# Nanobody mutations against 4-carboxymuconolactone decarboxylase

Our target was 4-carboxymuconolactone decarboxylase from Campylobacterales.

Target sequence: MQTNNFILSGILASAMLVCFTQGADLAQELTKEAKEIKGDSRIFSGEVRVTMLFEKNAWRDFSGARVHFSPKARSAWHTHPAGQTLIVTQGVIYTGTKDGIVYKAEAGESIACPPNVDHWHGAGLESSGTHIALTQYDKDSNVVWGQKLSDEEYLQAIKQTEKRK

Starting nanobody, numbered sequentially along the chain: EVQLVESGGGLVQAGGSLRLSCAASGRTDSIYSMGWFRQAPGKERTFVARITWSSGSTYYADSVKGRFTISRDNAKNTVYLQMNSLKPEDTAIYYCAARDAAGIGDEYQYWGQGTQVTVSS

A model of the two together, with the target as the first chain:
Amino acid sequence: MQTNNFILSGILASAMLVCFTQGADLAQELTKEAKEIKGDSRIFSGEVRVTMLFEKNAWRDFSGARVHFSPKARSAWHTHPAGQTLIVTQGVIYTGTKDGIVYKAEAGESIACPPNVDHWHGAGLESSGTHIALTQYDKDSNVVWGQKLSDEEYLQAIKQTEKRK
Amino acid sequence: EVQLVESGGGLVQAGGSLRLSCAASGRTDSIYSMGWFRQAPGKERTFVARITWSSGSTYYADSVKGRFTISRDNAKNTVYLQMNSLKPEDTAIYYCAARDAAGIGDEYQYWGQGTQVTVSS
């Protein structure tokens, strides 16, 4: 029995007005966008803007955020106990791991980081980038933050990547 | 900066009910979600319930599902915890907490001073 699309549907108020709202678990979720705010300087270097789109709930075991990096901006080193997928929506995003491998992803491309792999992501020296982050939880944790990426580490990673191109 | 003030704690008999409130003030426009944690004597602080500020989406610890209800009043910048069917093991200091979207993860940045809930048998 389809039970709850009738209670607040004002346009088709028929003999089915007696229908009832189901609990929050059954209703569609309207996630009003939280304000874009400055990223936490403890874990980001440079100008970073963050918009949380949604978080874990009773039926969704991952969170979503939109993150914009201005030129030279980047994250600290970190891991995701259940992995993370980035979808680049504007500009260019660089991501590197402790072994020194750095990927460059452009708008329309995606990068997935496996569980517990230490990595960073950010913009290039003269380019900005925006990505969506889809981050799965392992129980109640989806990220473990480490040390900030130093200016020297960042510059070496970007220069090596751009030299290859 | 966000300040959080809890109220509504007290002594109640097992099977009873209590309603906690948490009023937020300061830079409340940056809050993404608010929640409740509790700390029983001699134990670590544990999660109780969370509500997302804009969407009203809720999440509960297994130990309180069906007995506790978290809700919000955005006009008053206030979150409530309705606690029903209280048990002696619910005895704890209850803390209100809030997080903004500045960091990613499950870290809460703002904490109240706590309110005592005591459930007697």

Every structure and every shift in binding here came from computation, not measurement.

## The CDR2 flank and CDR3

We began with S57Y in the binder's CDR2, which was expected to weaken the complex. The serine had only grazed target E29 and N57. The tyrosine variant could not be placed reliably, so crowding by the ring was only a guess. The starting design remained the incumbent, our best so far.

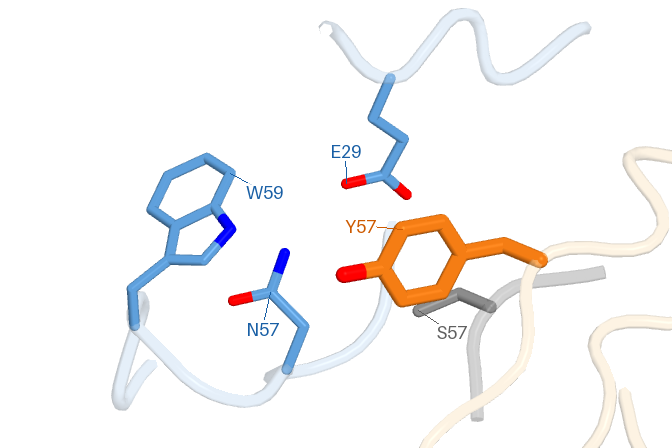
S57Y near target E29, N57 and W59, with the old side chain gray, the new one orange and target residues blue. Dashes in these pictures mark polar contacts in a single prediction; some don't hold up in repeat predictions, and the text doesn't count them.

The D100E variant, in CDR3, showed poorer predicted binding and was dropped. The aspartate had made only glancing contact with target I37. Glutamate kept the charge and added length, but with no trustworthy structure, the loss went unexplained.

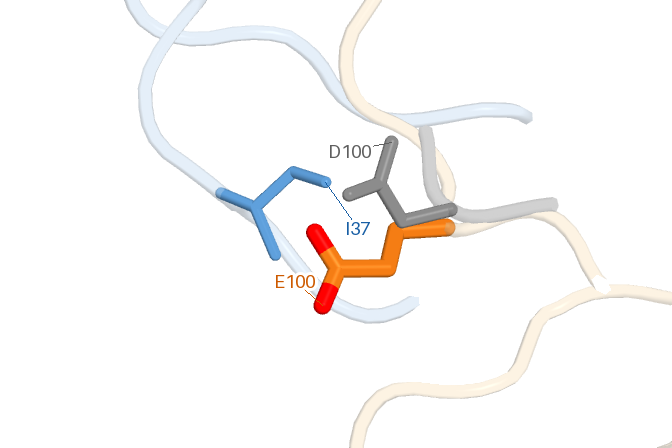
D100E beside target I37.

Under G103Y, also in CDR3, modelled binding was greatly improved. Glycine had scarcely reached target D40 and I43, whereas tyrosine lay against both and against W145, suggesting that its ring covered surface left bare before. Elsewhere, binder S30 and S54 gained contact with target I37 and E33 respectively, and binder S33 hydrogen-bonded to target E55, although binder A101 left target M52. This became the incumbent.

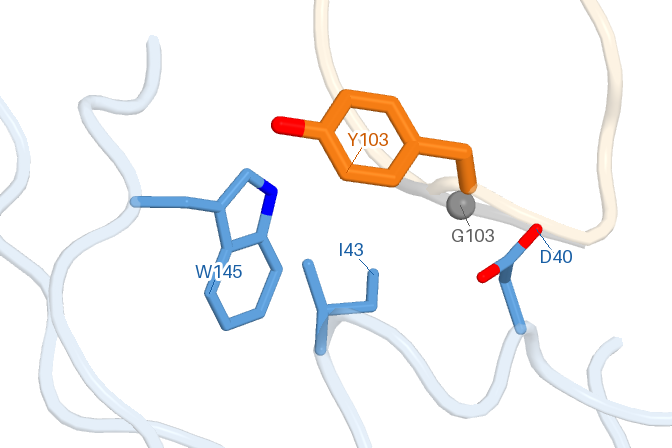
G103Y with target D40, I43 and W145.

## CDR1

Our model estimated that Y32F made little difference to binding, so the incumbent stayed. Tyrosine had rested on target M52 and E55; phenylalanine kept both and added F54. The hydroxyl appeared dispensable.

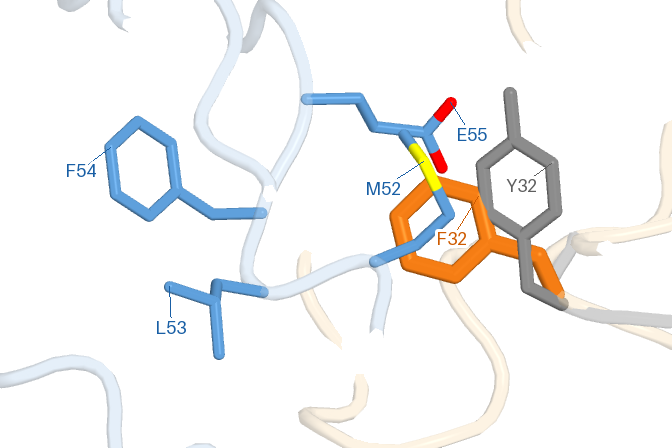
Y32F with target M52, L53, F54 and E55.

With S30I included, the binder was predicted to underperform the incumbent. Serine had sat against target I37, but isoleucine found no lasting contact, and binder S54 lost its contact with target A34. A hydrophobic neighbour apparently did not guarantee a fit for a larger, greasier side chain. We kept serine.

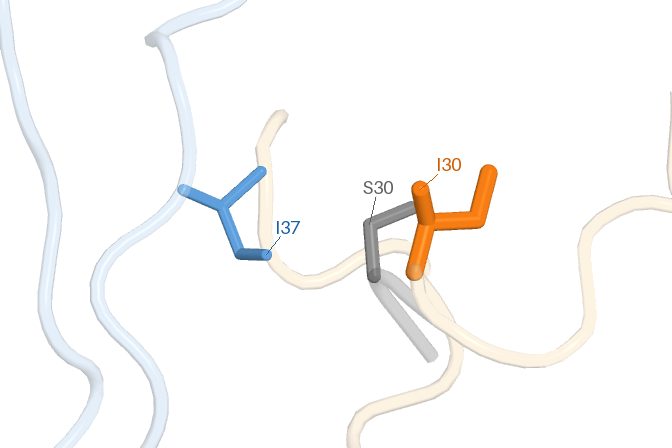
S30I beside target I37.

## The tips of CDR2 and CDR3

The next step, S54H in CDR2, was expected to leave the complex about as strong, and was not retained. Serine had touched target E33 and A34, while histidine kept only A34. Farther away, binder Q109 gained a hydrogen bond to target R42, so the gain and loss may have offset each other.

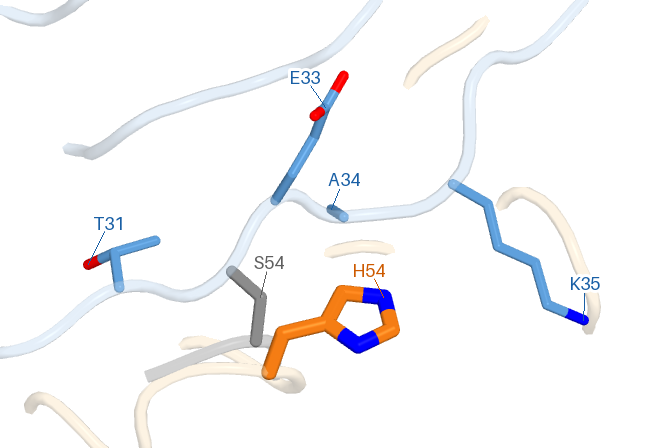
S54H with target T31, E33, A34 and K35.

Next door, the S55T variant showed essentially unchanged predicted binding. Serine had only brushed target E29, L30 and T31; threonine settled against E29, T31 and F54. Binder S54 traded contact with target E33 for a hydrogen bond to the backbone of target L53. The closer packing brought no evident net benefit, and the incumbent stood.

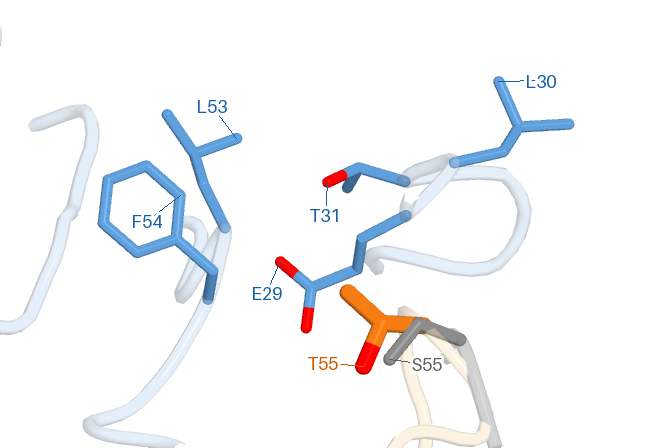
S55T with target E29, L30, T31, L53 and F54.

Back in CDR3, computed binding under Y103V was severely impaired. Tyrosine had spanned target D40, I43 and W145, while the valine variant yielded no dependable structure. Presumably a short, branched side chain could not match the ring's reach, however hydrophobic it was. Tyrosine stayed.

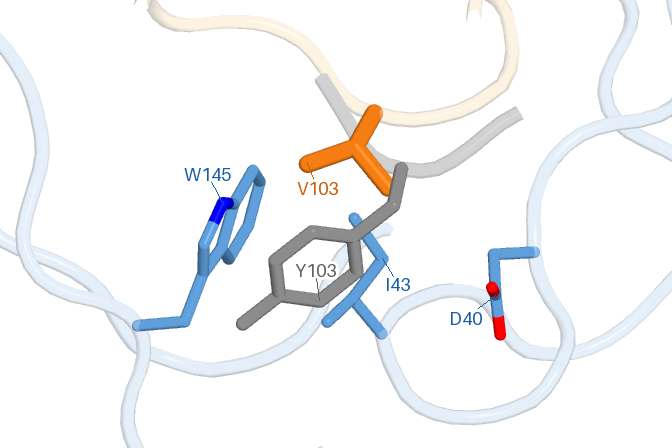
Y103V with target D40, I43 and W145.

Our model estimated that S55N, in CDR2, boosted binding. Where serine had hardly engaged the target, asparagine both packed against and hydrogen-bonded to target E29 and T31. Threonine had packed there without benefit, so the likely advantage was the amide, which could both donate and accept hydrogen bonds along this polar loop. S55N joined G103Y in the incumbent.

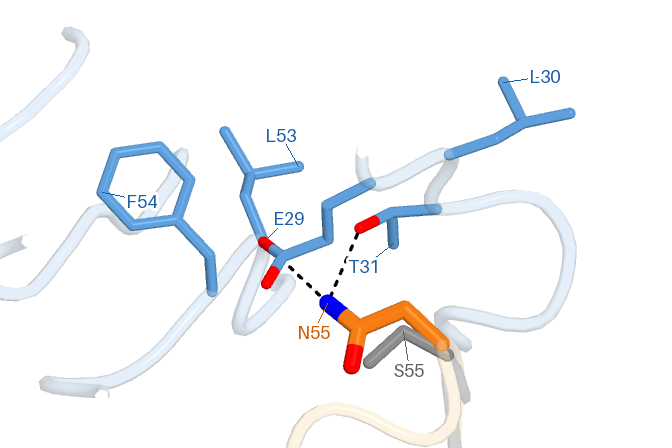
S55N with target E29, L30, T31, L53 and F54.

With S54A added, the binder was predicted to track the new incumbent closely. Alanine lay against target E33 and A34 just as serine had, suggesting little need for the hydroxyl. Binder S57 gained contact with target E29, while binder D106 lost its hydrogen bond to the backbone of target N142. The mutation was set aside.

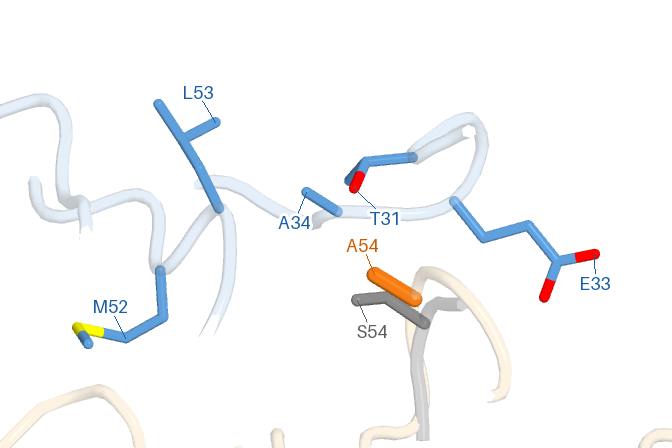
S54A with target T31, E33, A34, M52 and L53.

W53L, in CDR2, was expected to strengthen the complex, and it was carried forward. Tryptophan and leucine both merely skimmed target E33, so the contacts did not explain the gain. The incumbent now held G103Y, S55N and W53L.

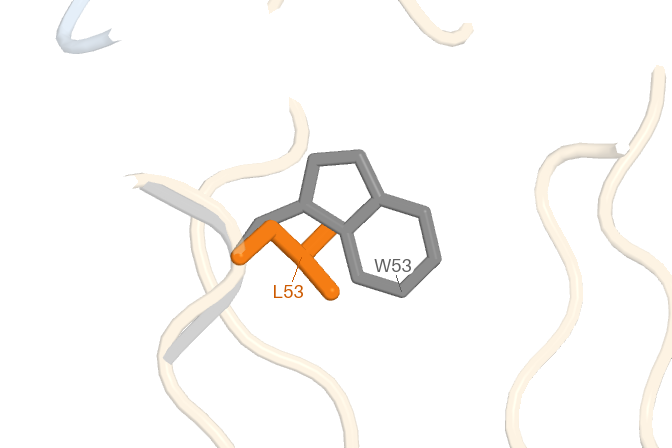
W53L, with no target residue near enough to be drawn.

## Around target E55 and the S141 loop

Tried again on this incumbent, the Y32F variant showed much the same predicted binding. Either ring at this CDR1 position leaned on target M52 and E55, again suggesting that the ring mattered more than its hydroxyl. We kept tyrosine.

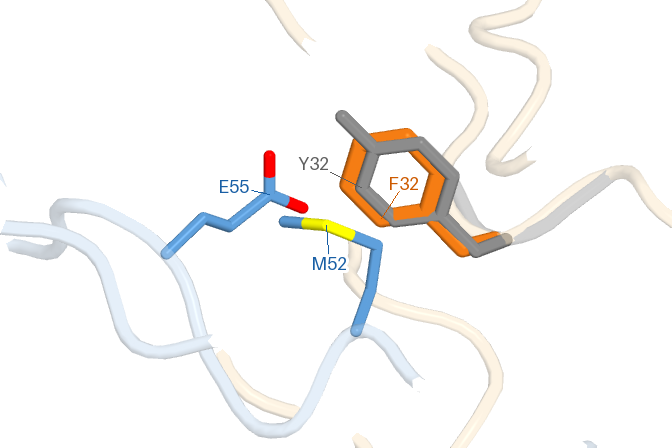
Y32F with target M52 and E55.

Modelled binding under D106R, in CDR3, was impaired. Aspartate had nestled against target S141, hydrogen-bonding to it and to the backbone of N142. Arginine lost these contacts and only just reached target V143. A short hydrogen-bond acceptor seemed to suit this loop better than a long, positive donor, and aspartate stayed.

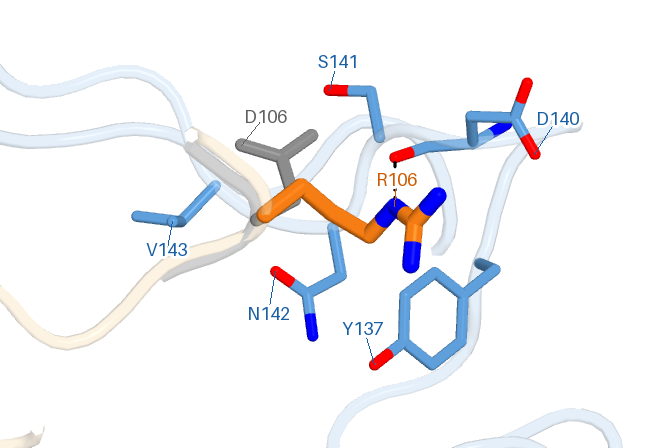
D106R with target Y137, D140, S141, N142 and V143.

Our model estimated that Y59R, in CDR2, diminished binding. Tyrosine had lain along target K56, N57 and A58. Arginine formed a salt bridge with target D140 but brought its positive charge close to K56. Repulsion and lost packing probably outweighed the new bridge, and the mutation was dropped.

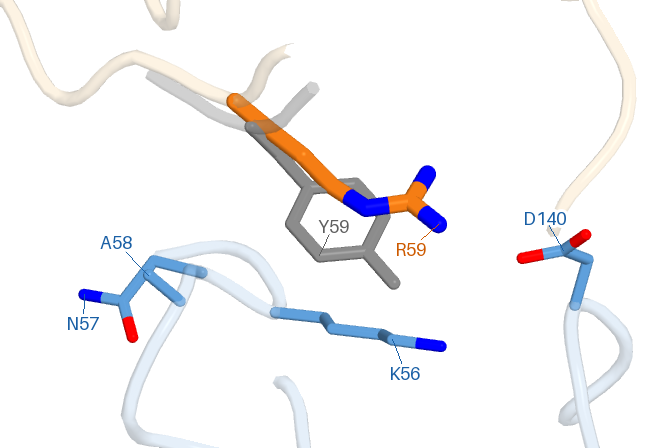
Y59R with target K56, N57, A58 and D140.

As long as it carried R50G in CDR2, the binder was predicted to fall behind the incumbent. Arginine had packed against target E55, formed a salt bridge with it and hydrogen-bonded to the backbone of K56. Glycine held no stable contact, and binder S33 and T52 also let go of E55.

Binder R99 gained contacts with target E55 and Y137, and binder D106 with target N142, but apparently too little to compensate. We kept R50, which seemed to organize the polar network around E55.

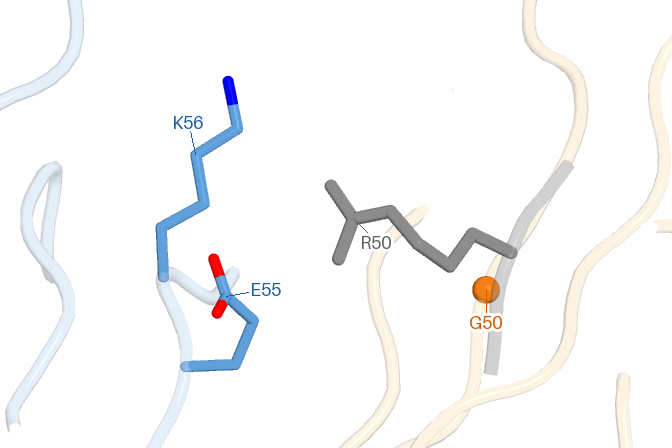
R50G with target E55 and K56.

## The CDR2 flank and CDR1

S57I was expected to weaken the complex and was not kept. In the incumbent, this CDR2 serine hydrogen-bonded to target E29 and N57 and rested against E29; isoleucine retained only the packing. Binder Y103 also exchanged its contacts with target I43 and W145 for hydrogen bonds to D40 and R42. Together with S57Y, this suggested that bulk was unwelcome here.

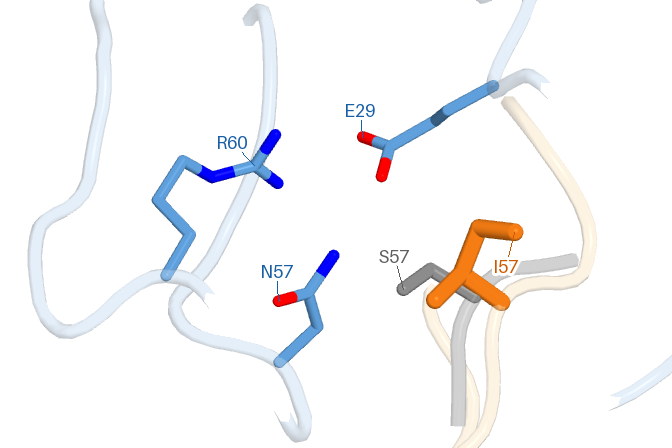
S57I with target E29, N57 and R60.

The Y32R variant showed far poorer predicted binding. Tyrosine had covered target M52 and E55; arginine still touched M52 and formed a salt bridge with E55. But other CDR1 contacts disappeared: binder D29 with target K35, binder S30 with target I37, and binder S33 with target E55. New hydrogen bonds from binder S54 and D106 did not rescue it. The ring may have held CDR1 in position, and tyrosine stayed.

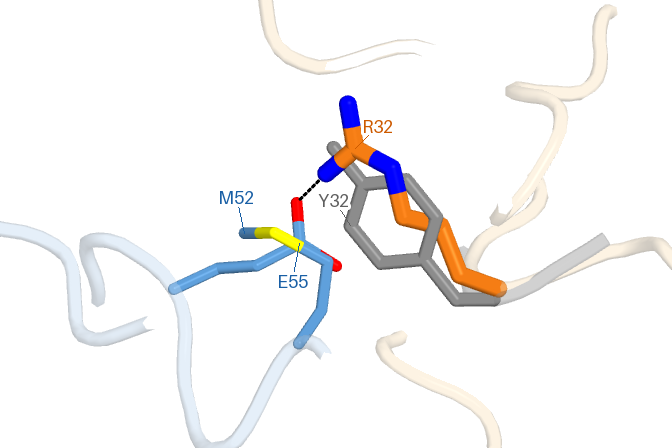
Y32R with target M52 and E55.

Under S57G, computed binding was roughly preserved, leaving the incumbent in place. Glycine lost serine's hydrogen bonds to target E29 and N57 and only grazed E29, while binder Y103 switched partners just as it had with S57I. Neither change alone, then, readily explained isoleucine's penalty. Side-chain size better accounted for the tyrosine, isoleucine and glycine results together.

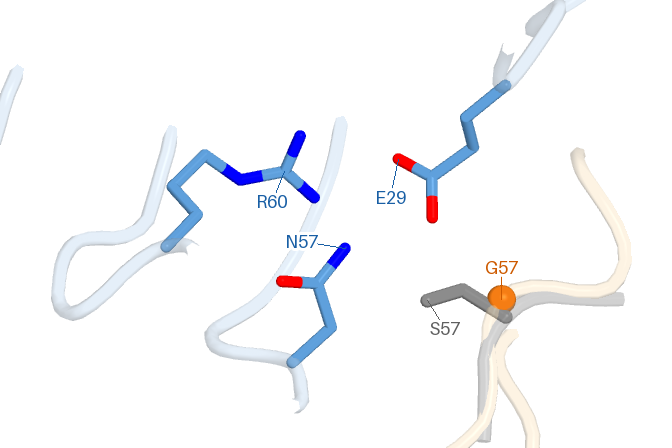
S57G with target E29, N57 and R60.

## The whole interface

The best design combined W53L, S55N and G103Y. It was predicted to bind far better than the starting nanobody, and its interface was modelled with confidence.

Final sequence: EVQLVESGGGLVQAGGSLRLSCAASGRTDSIYSMGWFRQAPGKERTFVARITLSNGSTYYADSVKGRFTISRDNAKNTVYLQMNSLKPEDTAIYYCAARDAAYIGDEYQYWGQGTQVTVSS

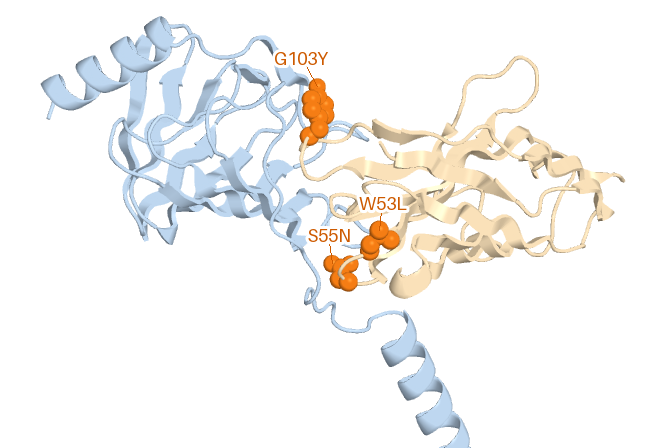
The final complex, with the target pale blue, the binder pale orange and the side chains changed by W53L, S55N and G103Y as orange spheres.

So what did this target want from a binder? The predictions favored aromatic rings: tyrosine at binder position 103 against target D40, R42, I43 and W145, tyrosine or phenylalanine at 32 over target M52 and E55, and tyrosine at 59 along target K56 to A58.

They also favored well-placed polar groups. Binder R50, joined by S33, T52 and R99, surrounded target E55. Asparagine at binder position 55 suited target E29 and T31, and aspartate at 106 suited target S141 and N142. Elsewhere on the binder, they preferred small residues at 30 and 57 and leucine over tryptophan at 53, while 54 tolerated serine, alanine or histidine.

The predictions argued against shrinking binder Y103 to valine, stripping away R50, lengthening D100, or placing arginine at 32, 59 or 106, even where it offered a new salt bridge.